Substitutions in a minibinder against Hypoxic response protein 1

The target was the bacterial Hypoxic response protein 1: MPKAKDIMTTDVVTIQGTATVAEAVALMKQKGVRSLIVDRRSEEDAYGIVTQRDIVYKVVAKGLSPESVQVHEIMSKPLVVVNPNLDVKYVARLLANTGLSRAPVIGDHRLMGVVSLSDIVNKAM

The starting minibinder had this sequence: MEKSIKKLAKKLKKDLEEIAGDDDQKEAFKDAVKSLLQYLKKLKDDDEDDAVKELEKAIKAAEKR

Nothing here was measured; structures and outcomes alike are computed predictions.

The first candidate carried the binder substitutions p.Ala28Pro and p.Ser35Ala, both in helix 2. Ala28 had rested against target Asn83 and Leu86, while Ser35 had touched target Val80 and hydrogen-bonded to the Val81 backbone. The modelled interaction got stronger, and this candidate became the template for further changes. Pro28 kept alanine's partners, Ala35 made no lasting contact, and binder Asp15 and Asp22 gained hydrogen bonds to target Asn97 and Tyr90, respectively. Proline may have stiffened the first turn of the helix, and alanine favors helices more than serine does, so either could have helped.

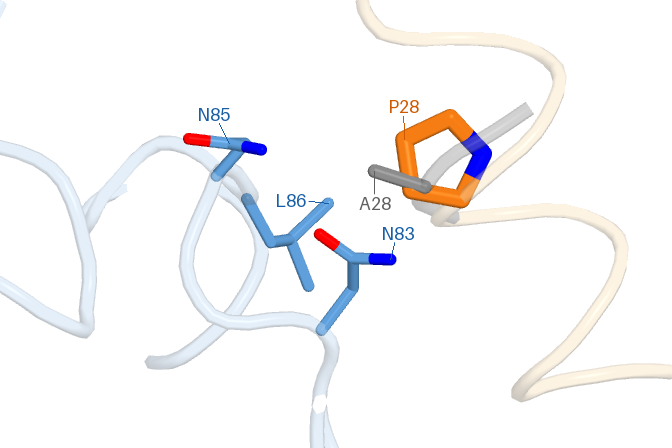
The p.Ala28Pro site, with the old side chain gray, the new one orange, and target Asn83, Asn85 and Leu86 blue. Only one of the repeated predictions is pictured each time, with dashes for its possible hydrogen bonds; the text follows the consensus of the predictions, so the two can differ.

The second candidate combined p.Leu12Gln in helix 1 with p.Gln25Asn and p.Phe29His in helix 2. Leu12 had grazed target Leu94 and Asn97, and Phe29 had lain against target Tyr90 and Leu94. Gln25 had hydrogen-bonded to the target backbone at Asn85 and Asp87 and to the Asp87 side chain, also touching Leu86 and Tyr90. The predicted interaction became far weaker, and no reliable binding arrangement emerged. Asparagine may have been too short for glutamine's bonds, while the other substitutions brought polar groups toward a nonpolar patch.

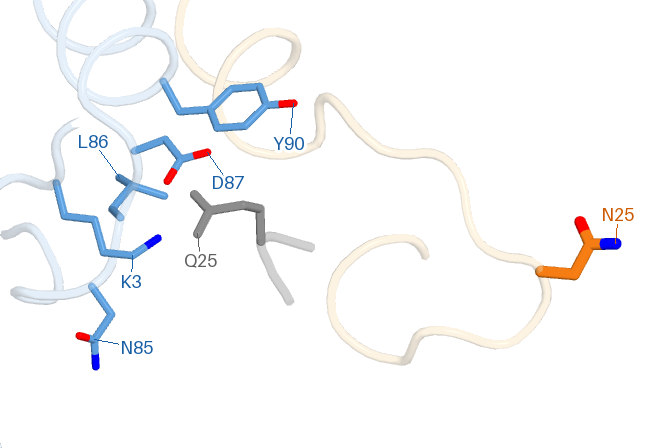
The p.Gln25Asn site, laid onto the template's pose, with target Lys3, Asn85, Leu86, Asp87 and Tyr90.

Next came p.Leu8Phe and p.Glu18Ile in helix 1, where Leu8 had contacted target Asn97 and Glu18 had formed a salt bridge with target Arg93. The result was a much weaker modelled interaction. The binder could not be placed with confidence, but crowding by the phenyl ring and loss of the charge pair were both plausible causes.

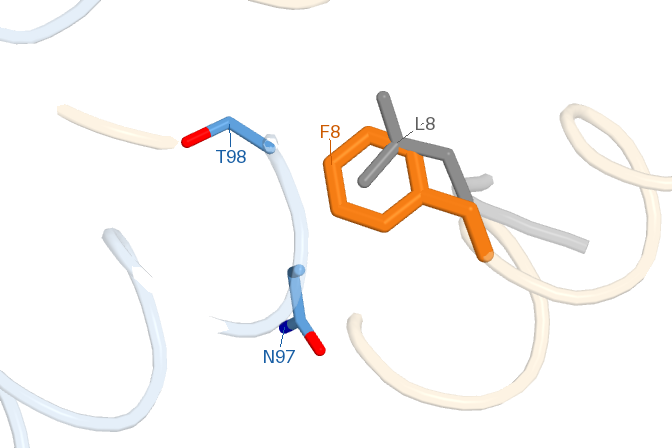
The p.Leu8Phe site, superimposed on the template's pose, beside target Asn97 and Thr98.

The fourth candidate introduced p.Asp22Glu in the loop between the helices and p.Leu36Pro in helix 2. Asp22 had hydrogen-bonded to target Tyr90 near the similarly charged Asp87, and Leu36 had nestled against target Leu79, Val80 and Thr98. In the model, the interaction weakened greatly. The binder shifted, and Pro36 reached only Val80, although Glu22 kept the hydrogen bond and added a salt bridge to target Lys89. Proline in mid-helix, where it breaks backbone hydrogen bonding, was the likelier cause.

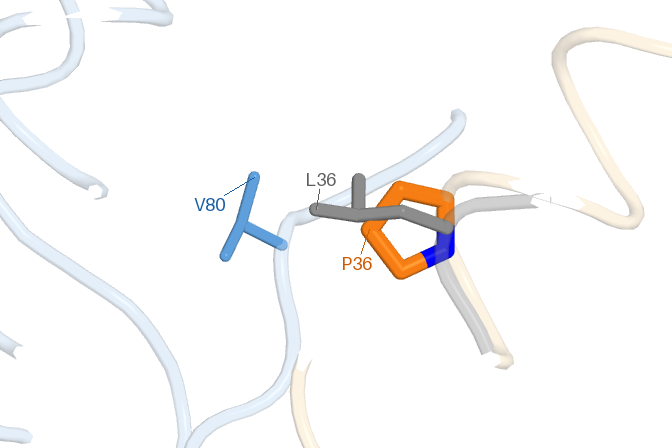
The p.Leu36Pro site at target Val80, with the old binder laid onto the new pose.

The fifth candidate paired the reversion p.Pro28Ala with p.Phe29Leu. Pro28 had touched target Asn83 and Leu86, and Phe29 had covered target Tyr90 and Leu94. The modelled interaction got weaker. In an altered pose, Ala28 retained proline's partners, but Leu29 met target Leu86 instead of phenylalanine's, and binder Asp22 and Gln25 also lost hold of Tyr90. This suggested that the aromatic ring helped seat the binder, though removing proline may have contributed.

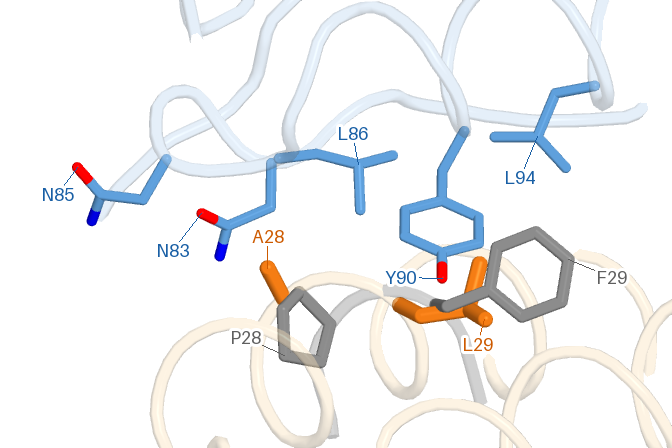
The p.Pro28Ala and p.Phe29Leu sites with target Asn83, Asn85, Leu86, Tyr90 and Leu94.

In the sixth candidate, p.Glu18Asp shortened the acid paired with target Arg93, and p.Asp22Ser replaced the one bonded to target Tyr90 near Asp87. The predicted interaction was essentially unchanged, and the template was retained. Asp18 only brushed Arg93, and Ser22 had no persistent partner. Either the lost contacts mattered little, or relief of the repulsion from Asp87 offset their loss.

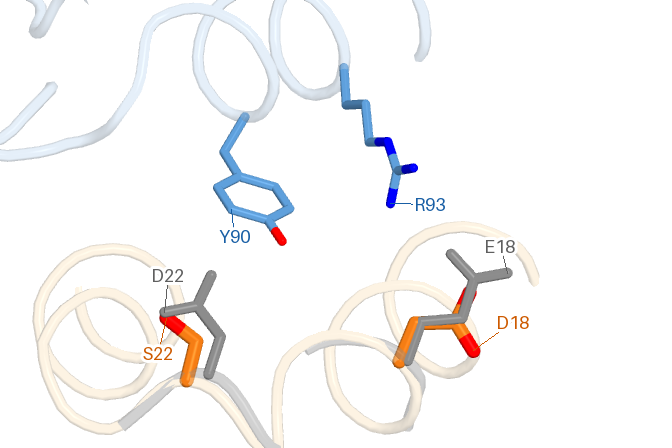
The p.Glu18Asp and p.Asp22Ser sites with target Tyr90 and Arg93.

The seventh candidate carried p.Asp24Asn and p.Phe29Arg. Asp24, in the connecting loop, had only skimmed target Lys3, whereas Phe29 had pressed against target Tyr90 and Leu94. A far weaker modelled interaction followed, with no dependable pose. Arginine probably suited this site poorly, since it put a positive charge on a nonpolar surface near target Arg93, but its effect was not isolated.

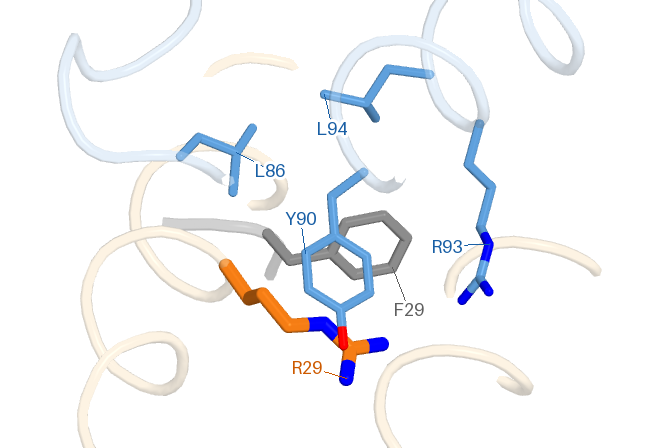
The p.Phe29Arg site among target Leu86, Tyr90, Arg93 and Leu94.

The eighth candidate joined p.Leu8Val to p.Leu43Arg. Leu8 had leaned on target Asn97, while Leu43, in helix 2, had no regular contact with the target. The modelled interaction grew stronger, and both substitutions entered the template. The binder settled differently, with Val8 against target Thr98, binder Lys3 touching Thr98 and bonding to the target Ala96 backbone, and binder Met1 reaching target Pro78. The smaller valine may have allowed this seating. Arg43 found no steady partner, though an indirect contribution remained possible.

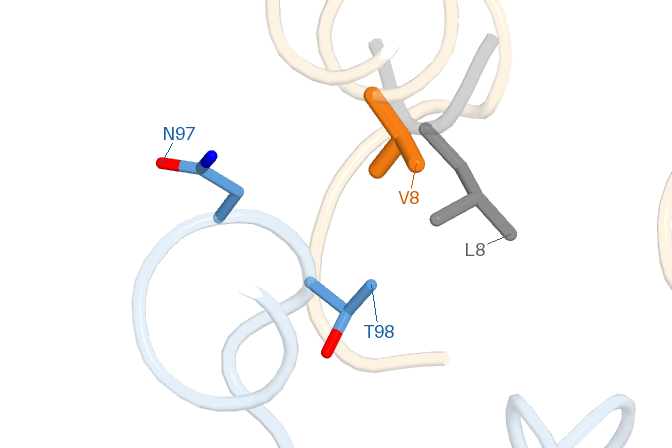
The p.Leu8Val site with target Asn97 and Thr98, the old binder superimposed on the new pose.

The ninth candidate brought together p.Leu12Gln and p.Lys42Asp. Leu12 had made glancing contact with target Leu94, as had Lys42, in helix 2, with target Ser42 and Glu44. The predicted interaction weakened sharply. Gln12 touched and hydrogen-bonded to target Asn97, Asp42 engaged nothing consistently, and binder Ala32 came away from Leu94. The new bond may not have repaid the cost of partly burying an amide, and the charge reversal near Glu44 could have added repulsion.

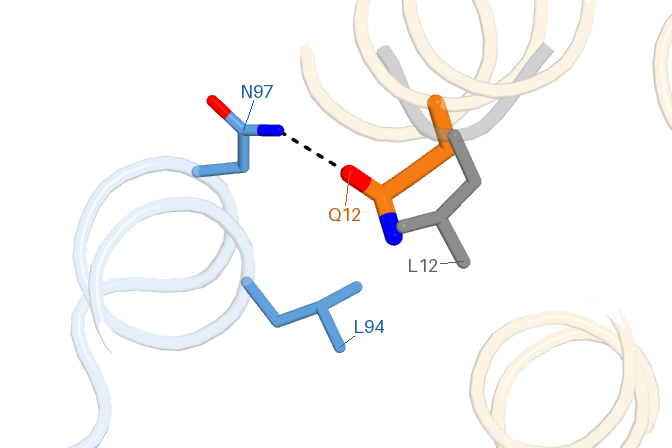
The p.Leu12Gln site beside target Leu94 and Asn97.

The tenth candidate altered helix 1 through p.Val8Leu and p.Ile19Gln. Val8 had sat against target Thr98, and Ile19 against target Tyr90. Here the modelled interaction became much weaker. The binder moved, Leu8 returned to target Asn97, and binder Lys3 lost its contact with Thr98. Gln19 still touched Tyr90, but a polar amide presumably made a poorer partner for the ring, and the reversion may have undone some of the earlier gain.

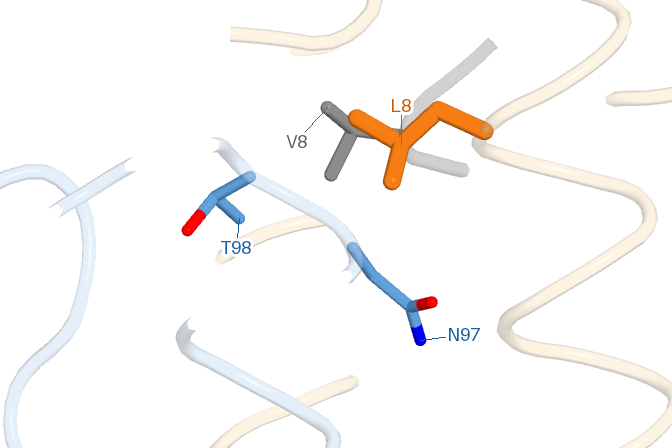
The p.Val8Leu site with target Asn97 and Thr98.

The eleventh candidate contained p.Glu2Asp, p.Gln25Glu and p.Leu36Met. Glu2, in the N-terminal loop, had contacted target Gly99, Gln25 had bonded to the target loop at Asn85 and Asp87, and Leu36 had touched target Pro78. The computed interaction was far weaker, and no trustworthy placement was found. Glu25 offered the simplest explanation, because a carboxylate cannot donate hydrogen bonds and would repel Asp87, although the other substitutions could not be cleared.

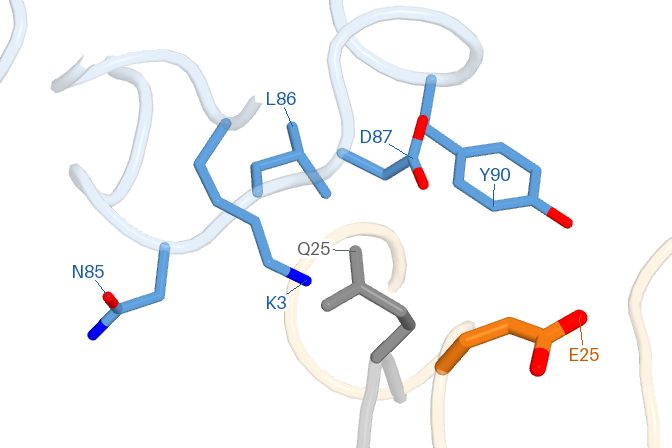
The p.Gln25Glu site with target Lys3, Asn85, Leu86, Asp87 and Tyr90.

In the twelfth candidate, helix 2 received p.Tyr39Asp and p.Lys42Val. Tyr39 had spread across target Asp45, Ala46, Lys77 and Pro78, and Lys42 had just reached target Ser42 and Glu44. The modelled interaction lost strength. Asp39 touched only target Leu79, and Val42 had no stable contact. A small acid probably could not replace the broad surface of tyrosine, and removing lysine near Glu44 may also have cost something.

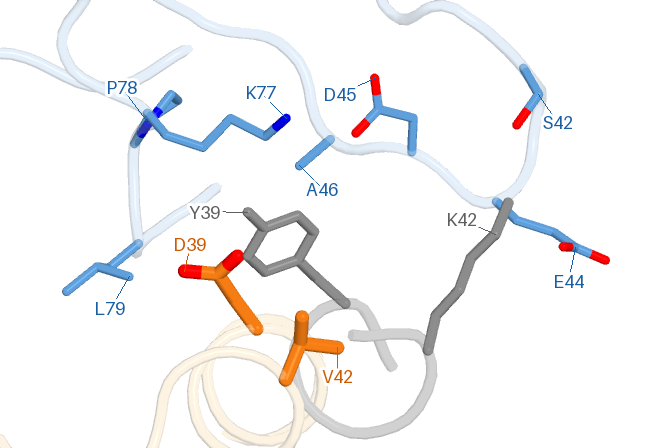
The p.Tyr39Asp and p.Lys42Val sites with target Ser42, Glu44, Asp45, Ala46, Lys77, Pro78 and Leu79.

The thirteenth candidate combined p.Glu2Ala, p.Lys3Leu and p.Pro28Ala. Glu2 had touched target Gly99, binder Lys3 had bonded to the target Ala96 backbone while lying along Thr98 and Gly99, and Pro28 had met target Asn83 and Leu86. Together they weakened the predicted interaction. Neither Ala2 nor Leu3 stayed on the target, whereas Ala28 kept the same neighbors. Release of the N-terminal loop was a plausible cause, as was a more flexible start to helix 2.

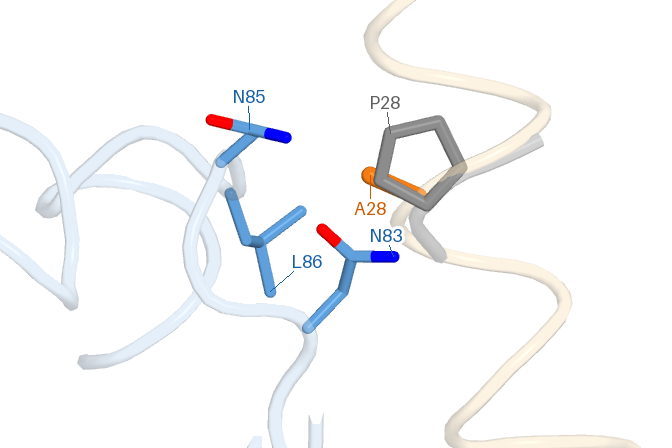
The p.Pro28Ala site beside target Asn83, Asn85 and Leu86.

The fourteenth candidate carried p.Val8Ile and p.Leu12Ile. Val8 had rested on target Thr98, and Leu12 had lightly touched target Leu94. The interaction came out weaker in the model. Ile8 merely grazed target Asn97 and Thr98, Ile12 lay against Asn97, and binder Lys3 slipped off Thr98. Bulky branched side chains on successive helical turns may have fitted this surface less closely.

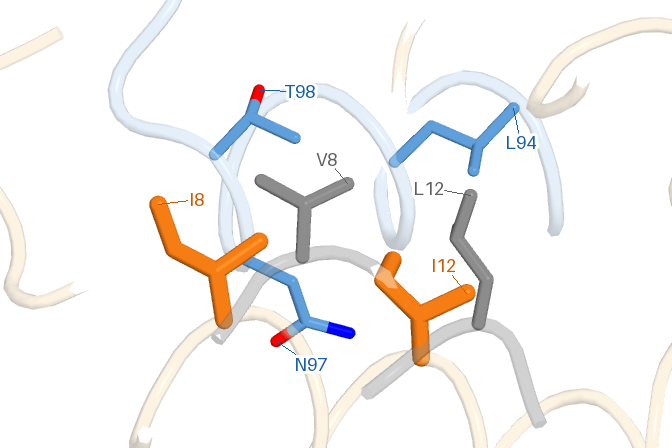
The p.Val8Ile and p.Leu12Ile sites with target Leu94, Asn97 and Thr98.

The fifteenth candidate placed p.Lys11Asn and p.Asp15Trp in helix 1. Lys11 had lain against target Asn97, while Asp15 had hydrogen-bonded to that residue and formed a salt bridge with target Arg93. The modelled interaction got far weaker. Asn11 gained a hydrogen bond to Asn97 and Trp15 contacted both Arg93 and Asn97, but the charge pair was gone and binder Val8 left target Thr98. The added bulk apparently did not make up for these losses.

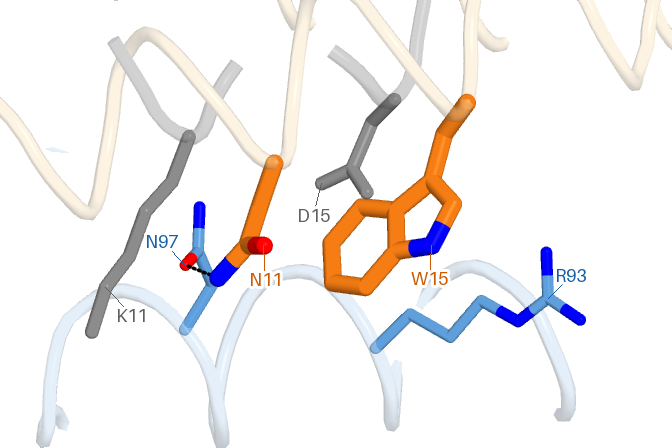
The p.Asp15Trp and p.Lys11Asn sites with target Arg93 and Asn97.

The sixteenth candidate introduced p.Lys7Arg, p.Leu12Ala and p.Ile19Val along helix 1. Lys7 had lacked a steady partner, Leu12 had brushed target Leu94, and Ile19 had abutted target Tyr90. The modelled interaction strengthened, and all three substitutions were kept. Arg7 and Ala12 only skimmed target Asn97, and Val19 remained on Tyr90. As the binder repositioned, Val8 touched Asn97 and bonded to it through its own backbone, while binder Asp15 lost its bond there. Smaller nonpolar side chains may have let the helix settle more snugly, though no single substitution could be credited.

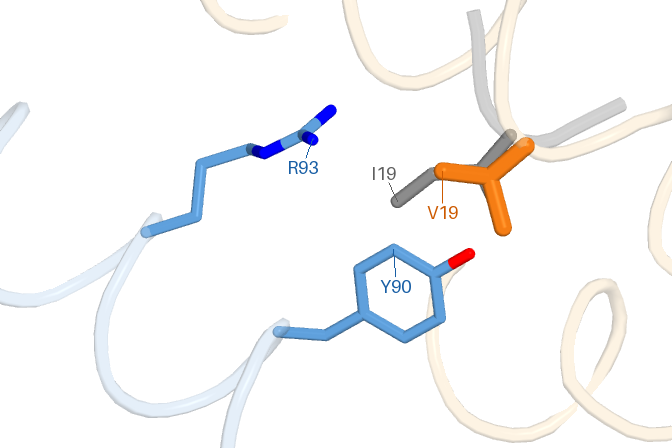
The p.Ile19Val site beside target Tyr90 and Arg93.

This candidate was the best overall, with a confidently predicted interface and a modelled interaction far stronger than at the start. It carried p.Lys7Arg, p.Leu8Val, p.Leu12Ala, p.Ile19Val, p.Ala28Pro, p.Ser35Ala and p.Leu43Arg.

Its sequence was: MEKSIKRVAKKAKKDLEEVAGDDDQKEPFKDAVKALLQYLKKRKDDDEDDAVKELEKAIKAAEKR

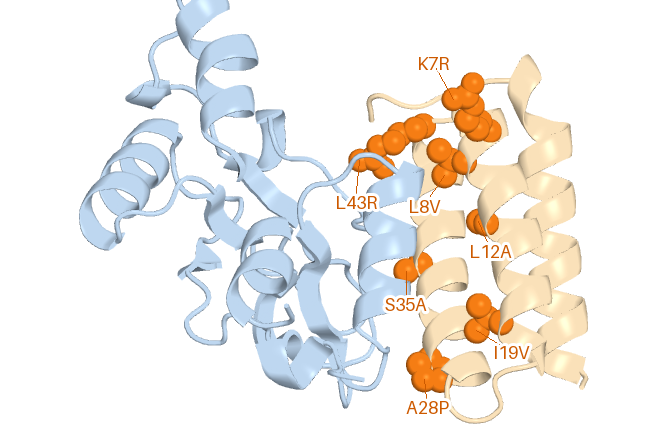
The final complex, with the target pale blue, the binder pale orange, and side chains that differ from the start as orange spheres.

Because substitutions always came in groups, preferences at single positions remained inferences. The predictions favored a binder that covered target Leu86, Tyr90 and Leu94 with nonpolar groups: phenylalanine at 29, proline at 28 and an aliphatic residue at 19. Beside this patch they favored glutamine at 25 to hydrogen-bond with target Asn85 and Asp87, and an acid at 15 facing target Arg93. Around target Ala96 to Thr98, the preferred combination was lysine at 3, valine at 8 and alanine at 12, while binder Leu36 and Tyr39 supplied broad cover around target Val80. Positions 18 and 22 tolerated smaller polar residues. The predictions argued against polar or charged replacements at 12, 19 and 29, a shorter amide at 25, acids at 25, 39 and 42, large rings at 8 and 15, and proline in the middle of helix 2.